An exposed strand poses an awkward chemical problem: its backbone wants hydrogen-bond partners, while the side chains around it mix charged groups with greasy patches, and a binder has to displace water from all of them. The site here, on a ribonuclease H-like protein from Lactobacillaceae, combines such a strand with neighbouring loops and helices. All structures and binding effects below are computed, and none is a laboratory measurement.

Target sequence: MATIHLYLASTNHQSTNITATTPAAWVVILRYADHQKALNDGGYGHTETSLALSALTTALATLKRHDLPVHIHTTTEQVAAVISEQRYLSWRQNNWDVPEADQPDLPQWQTLIPIIEEFPNLTITYHPVDDPVMTTATTTLTAVMTKL

Starting minibinder, 91 residues: SAGLSAEELRERFEALAREAAERYSPEFLEAKEEILRRAEGGDEFFYINATSAFRDLLAAKENGELDEYLEIFFDPIEDVSDLFVEALRAA

Predicted starting complex, target first:
């Protein structure tokens, strides 16, 4: 039983200097066995976390089978932490009373969490942007950004 | 800004579809027109994604693994590539 691998990369990494005109994009590379699929989207003014949540929501929604193992690789540490620690379980139990830092992203989390829960075997790993495992995703992201 | 406009990206998508129609089946022209109709008002990323999806499907077809690919990654009804999938199966 092969694992589905998702490699998420997004712009505005660790940036505090985002305006309504700052270009923003995300990429997901999906791999299963010898197959690969790439997804892209973007716009302007989106934070790294918002881009990562959009990327993951979109990628998981394209998977027809939910019974296969899914392993998410991301350069966005906050998203990896929330998912790996399942912080959203306590958020839901406490009527979505989330930390101030997560409040701007709450609507996207509320969309994503039911989707995550459809996958009984889902894991996530944080990788630095220069980790070789992320090279295809970060290279693709650079190419996408040159087209904007 | 060195990026391509939505119109330039649309032209690249259309060129790929014409190339596939010449190589495989004229049904790709019909699929292209329907995708463009659904895409009314589409931005740069719509066309980037459409082109990427089509190339991924072509790679799976050329490797003889299209059915396995489609079991994993697409809902033919809900994916922008569903019309290209039908054309590839006809070819």
């Amino acid at each position: 039983m092969a694992t589905i691998h998702l490699y998420l990369a997004s712009t505005n990494h660790q940036s505090t200097n985002i305006t309504a005109t700052t270009p923003a994009a995300w990429v997901v590379i999906l791999r299963y066995a010898d197959h690969q699929k790439a997804l892209n989207d973007g716009g302007y003014g989106h934070t790294e976390t918002s881009l990562a949540l959009s990327a993951l929501t979109t990628a998981l929604a394209t998977l027809k089978r939910h019974d296969l193992p899914v392993h998410i690789h991301t350069t966005t540490e906050q998203v990896a932490a929330v998912i790996s620690e399942q912080r959203y379980l306590s958020w839901r139990q406490n009527n979505w009373d989330v930390p101030e830092a997560d409040q701007p992203d709450l609507p996207q989390w509320q969309t994503l969490i039911p989707i995550i829960e459809e996958f009984p075997n889902l894991t996530i790993t944080y990788h630095p942007v220069d980790d070789p495992v992320m090279t295809t995703a970060t290279t693709t992201l650079t190419a996408v950004m040159t087209k904007l | 800004s060195a990026g391509l406009s939505a119109e330039e990206l649309r032209e690249r998508f259309e060129a790929l579809a014409r190339e596939a129609a010449e190589r495989y089946s004229p049904e790709f022209l019909e699929a292209k027109e329907e995708i463009l109709r659904r895409a009314e008002g589409g931005d740069e990323f719509f066309y980037i994604n459409a082109t990427s999806a089509f190339r991924d499907l072509l790679a799976a077809k050329e490797n003889g693994e299209l059915d396995e690919y489609l079991e994993i990654f697409f809902d033919p009804i809900e994916d922008v590539s569903d019309l290209f999938v039908e054309a590839l199966r006809a070819a």

Mutations are always in the binder. Each mutant is made from, and compared with, the baseline, meaning the best design so far.

The first mutant combines A2->Y and N49->T. A2 only grazes target T146 and L148, while N49, in helix 3, rests against target N40 and hydrogen-bonds to its backbone. The pair is predicted to diminish binding. No reliable pose emerges; threonine may be too short to keep that hydrogen bond, but either mutation could be responsible.

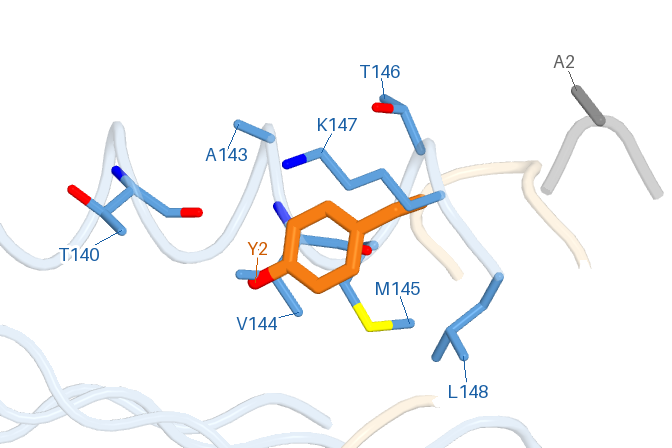
A2->Y overlaid on the earlier pose near target T146 and L148, with the old side chain gray, the new one orange and target residues blue. Throughout, dashed lines are the polar contacts of just the one model drawn; the text counts only contacts that most of the models share.

N63->R changes a helix 3 residue with no lasting target contact. By the model, this mutant is more likely to bind. Arginine lies against target D34 and H35 and hydrogen-bonds to H35, probably helped by its longer reach and a positive charge beside the aspartate. R63 joins the baseline.

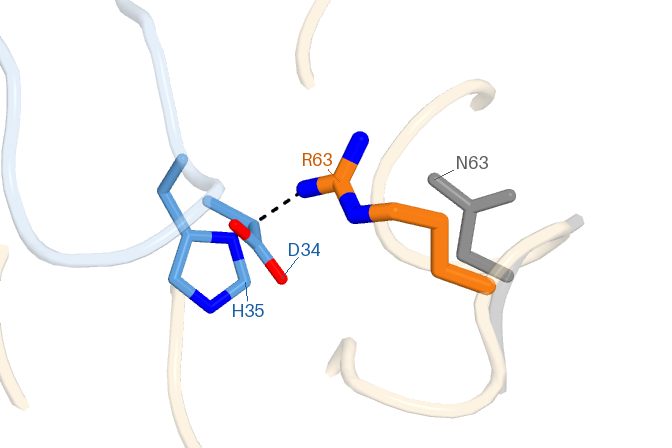
N63->R beside target D34 and H35.

Next come L4->D and P76->Q. L4, in helix 1, brushes target T146 and K147, and the loop residue P76 sits against target L39 and T62. Predicted binding is essentially unchanged, so the baseline stays. D4 makes a backbone hydrogen bond with target K147, which needs no particular side chain, and Q76 keeps only the L39 contact.

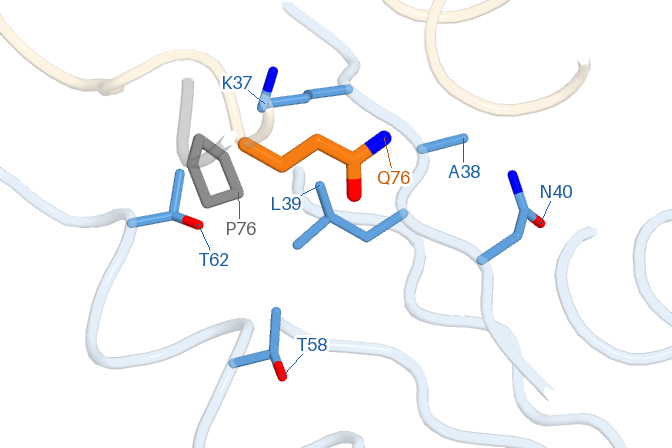
P76->Q near target L39 and T62.

E71->M, F73->D and F74->Q alter the end of helix 4 and the following loop. E71 skims target K64 and R65, F73 nestles among target L30, K37 and L63, and F74 touches target T62 and K64, bonding backbone to backbone with T62. The model finds this mutant far less likely to bind and cannot place it confidently. Putting a carboxylate between two leucines is a plausible cause, although the three changes are not separated.

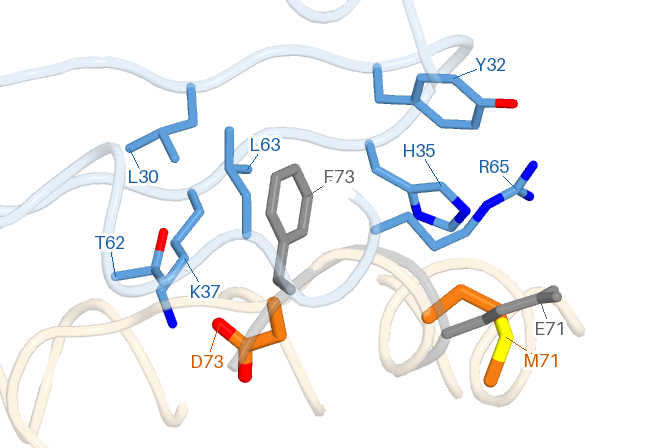
E71->M and F73->D overlaid on the earlier pose, near target L30, K37, L63 and R65.

F45->S removes a helix 3 ring that covers target A25, N40, D41, G42, V144 and L148. The mutation is predicted to diminish binding. Serine makes no steady contact, binder N49 loses its hold on target N40, and binder D56 leaves target K37. New contacts with target K147 and Y32 apparently fail to compensate, suggesting that the ring helps seat the whole helix.

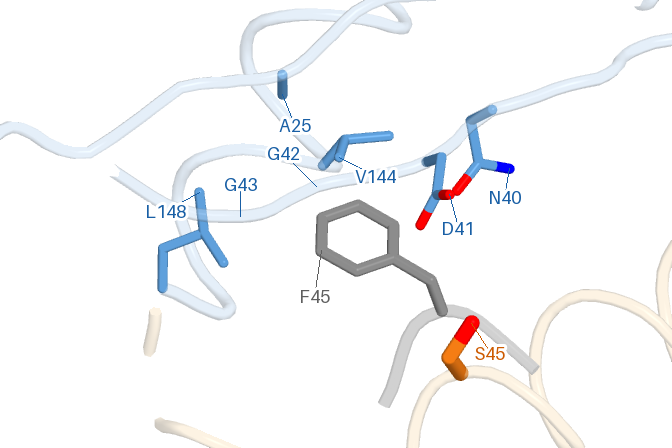
F45->S facing target A25, N40, D41, G42, V144 and L148.

The loop residue D75 forms a salt bridge with target K37. With D75->M, the design is less likely to bind, by the model. Methionine still touches the lysine but cannot pair with its charge, and binder D56 also loses contact with it. The charge probably matters more here than simple packing.

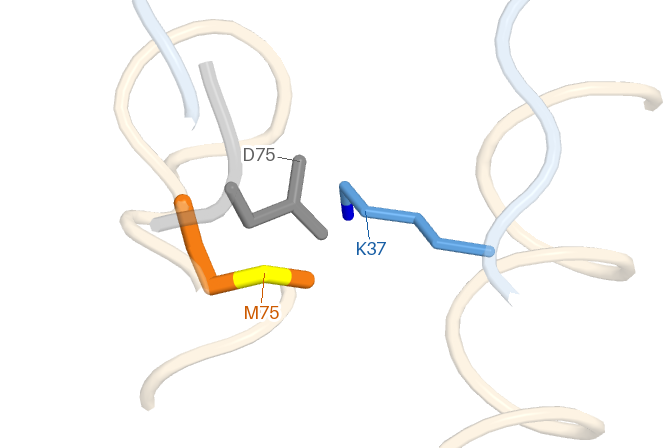
D75->M beside target K37.

R63->A trims the side chain that reaches target D34 and H35. This is predicted to diminish binding. Alanine holds neither residue, which supports the idea that the arginine's own contacts produced its advantage over asparagine.

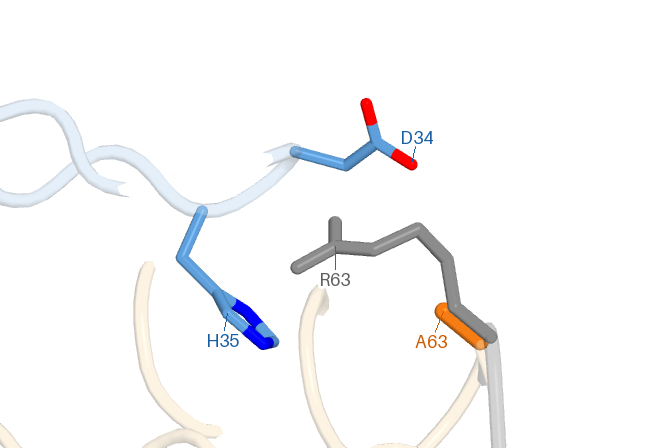
R63->A opposite target D34 and H35.

In the mutant with F73->Y and P76->H, the old ring contacts target L30, K37 and L63, and the proline contacts target L39 and T62. The model rates it less likely to bind. Y73 keeps the ring's partners and adds T62, but H76 disengages and binder E68 loses target H35. The hydroxyl may sit poorly among leucines, though the histidine could also contribute.

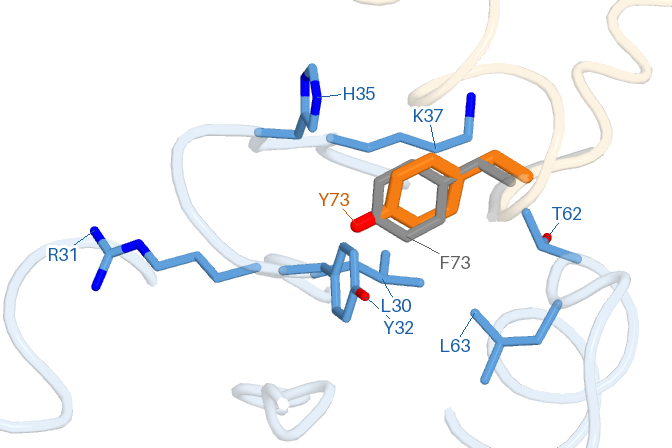
F73->Y among target L30, K37, T62 and L63.

S1->V and F74->Q come together. S1 lightly touches target M145, T146 and L148, while F74 lies along target T62 and K64. The mutant is about as likely to bind as the baseline, by the model, and is not kept. V1 has no steady contact, whereas Q74 preserves the packing and the T62 backbone bond and adds a hydrogen bond to the backbone of target A61. Position 74 seems not to need a ring.

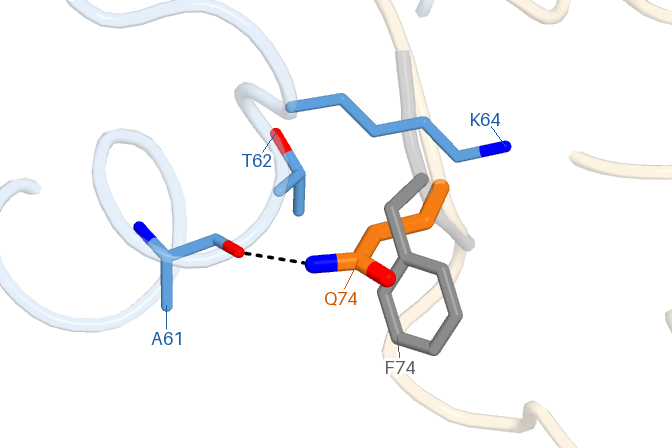
F74->Q beside target A61, T62 and K64.

N49->S, E65->Y and P76->L span three parts of the interface. N49 hydrogen-bonds to target N40, E65 touches target H35 near the like-charged D34, and P76 meets target L39 and T62. Together they are predicted to diminish binding sharply. With no trustworthy pose the cause is uncertain, but both mutants that replace N49 fare poorly, which points tentatively to its amide.

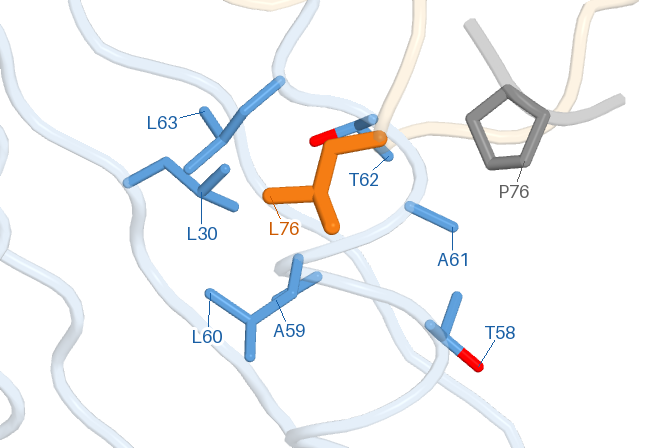
P76->L overlaid on the earlier pose, near target T58, T62 and L63.

F74->K and P76->D put charges where the loop meets target T62 and K64, and L39 and T62, respectively. The model sees little change in the likelihood of binding, and the baseline stands. K74 keeps the old contacts and adds hydrogen bonds with target K37 and A61, while D76 makes no steady contact. Binder S52 also gains a bond to the backbone of target A38, so gains may offset losses.

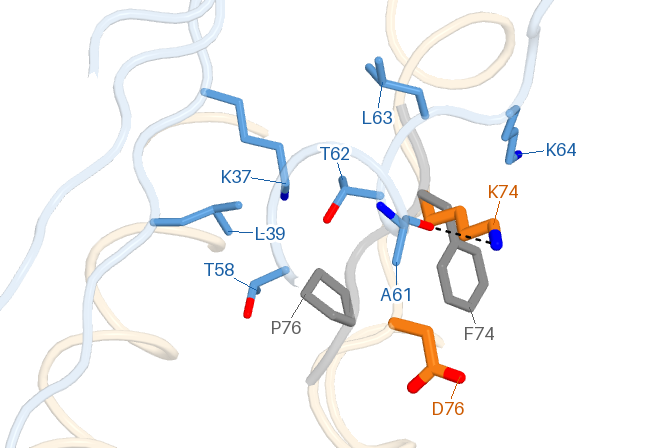
F74->K and P76->D near target K37, L39, A61, T62 and K64.

E71->F replaces a glutamate that only skims target K64 and R65. By the model, the mutant is far less likely to bind. The ring leans on R65, a contact that does not explain so large an effect. A bulky hydrophobic group may simply be unsuited to this polar, positively charged edge.

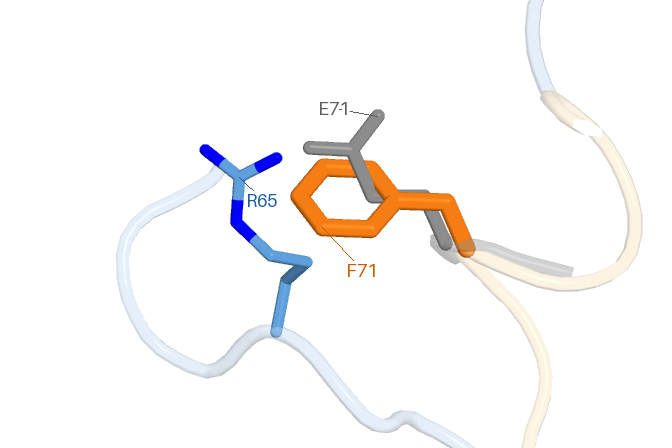
E71->F beside target R65.

F73->R and D75->N change both the ring against target L30, K37 and L63 and the salt bridge to K37. The combination is predicted to diminish binding greatly, and it yields no dependable pose. A likely reading is that it sacrifices hydrophobic packing while turning attraction to the lysine into repulsion.

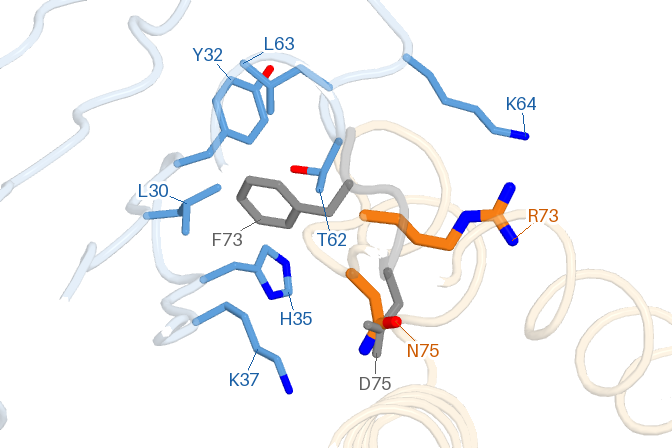
F73->R and D75->N near target L30, K37 and L63.

E44->P and S52->F both fall in helix 3, where E44 has no steady target contact and S52 just reaches target A38 and N40. The pair is predicted to boost binding. P44 stays off the target, but F52 spreads across target A38, L39, N40 and T140, and binder I48 picks up target V144. The ring plausibly fills space between strand and helix, though the proline's share is not isolated. Both enter the baseline.

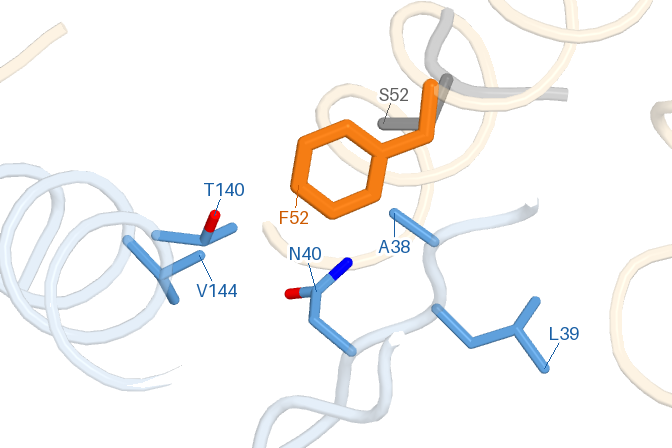
S52->F facing target A38, L39, N40, T140 and V144.

F52->L and R63->E replace that ring and the arginine bonded to target D34 and H35. The resulting design is much less likely to bind, by the model. Leucine reaches only target A38, glutamate makes no steady contact, and binder D56 loses target Q36. Reduced packing and repulsion from target D34 could both play a part.

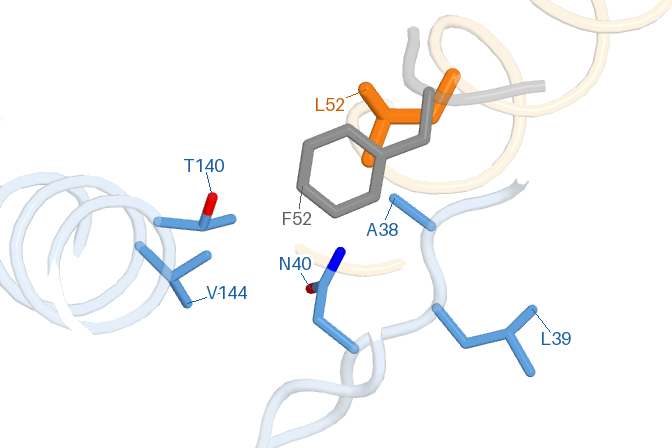
F52->L facing target A38, L39, N40 and T140.

Another mutant carries F52->M, D56->Y and E71->Y. F52 spans target A38 to N40 and T140, D56 touches target Q36 and K37 and bonds to the A38 backbone, and E71 grazes target K64 and R65. These mutations are predicted to diminish binding steeply. M52 retains only A38, Y56 trades the backbone bond for one to Q36, and Y71 rests on R65. Any could be costly, and the last resembles the earlier phenylalanine at 71.

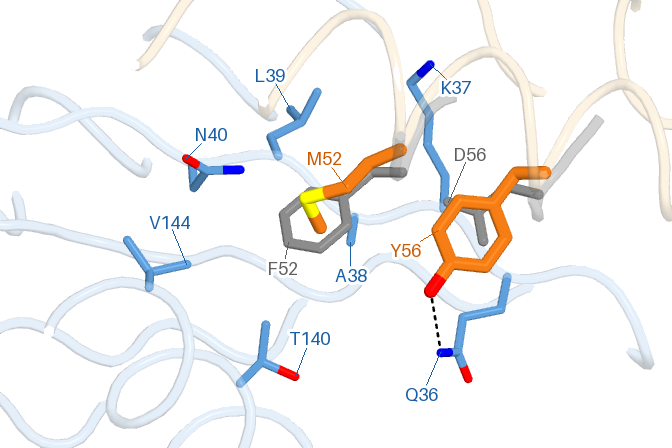
F52->M and D56->Y along target Q36 to N40, with T140 and V144.

A2->S, L9->A and E71->Q affect the rim. A2 has no steady contact in this baseline, L9 in helix 1 touches target K147, and E71 brushes target K64 and R65. This mutant is more likely to bind, by the model, and becomes the baseline. Neither S2 nor A9 holds the target, and Q71 stays as marginal as the glutamate, so the contacts do not explain the gain.

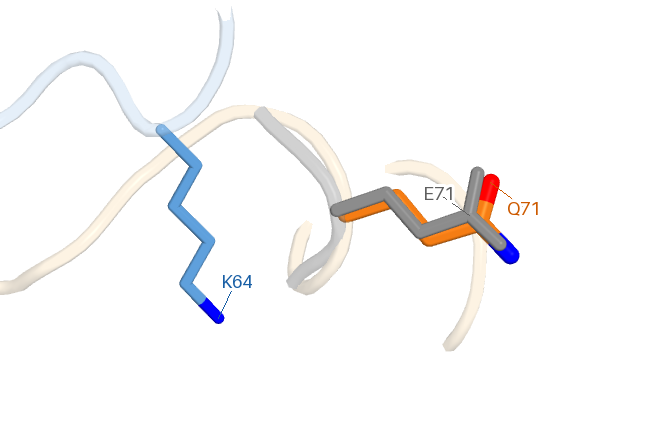
E71->Q beside target K64.

F52->T and F73->Y alter the ring on target A38, L39, N40 and T140 and the ring on target L30, K37 and L63. The model judges the mutant far less likely to bind. Y73 keeps the same partners, but T52 touches only A38, and binder F45 loses its packing and backbone bond with target N40. Lost coverage at 52 fits the other smaller replacements, although tyrosine at 73 also appeared in an earlier unfavorable pair.

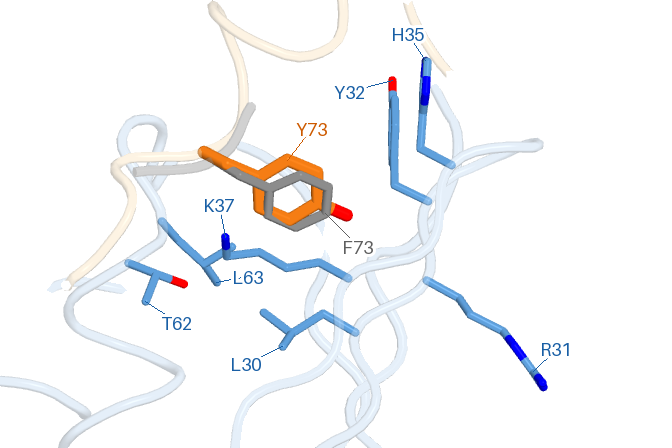
F73->Y among target L30, Y32, K37 and L63.

The best design overall carries A2->S, L9->A, E44->P, S52->F, N63->R and E71->Q, and by the model it is far more likely to bind than the start.

Final sequence: SSGLSAEEARERFEALAREAAERYSPEFLEAKEEILRRAEGGDPFFYINATFAFRDLLAAKERGELDEYLQIFFDPIEDVSDLFVEALRAA

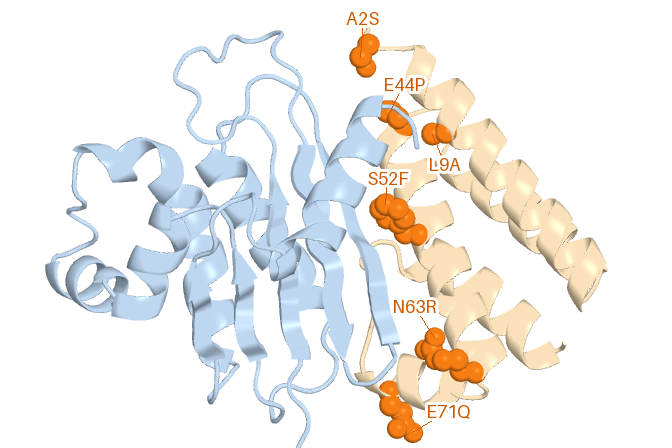
The final complex, with the target pale blue, the binder pale orange and side chains that differ from the start as orange spheres.

The predictions favor a binder that follows the target strand from H35 to G42 with both rings and polar groups. Phenylalanines at binder positions 45, 52 and 73 supply the broad packing, while N49 and D56 hydrogen-bond to the target backbone at N40 and A38. Charges are best matched locally, with binder R63 beside target D34 and H35 and binder D75 paired with target K37. Binder residues 70, 72 and 74 hold target K64 and T62 through their backbones, and 74 tolerates long polar side chains.

The single mutants argue against small residues at binder 45 or 63, loss of the acid at 75, and an aromatic ring at 71. With less certainty, since the mutations came in groups, the predictions also disfavor smaller side chains at 49 or 52 and polar or charged groups at 73.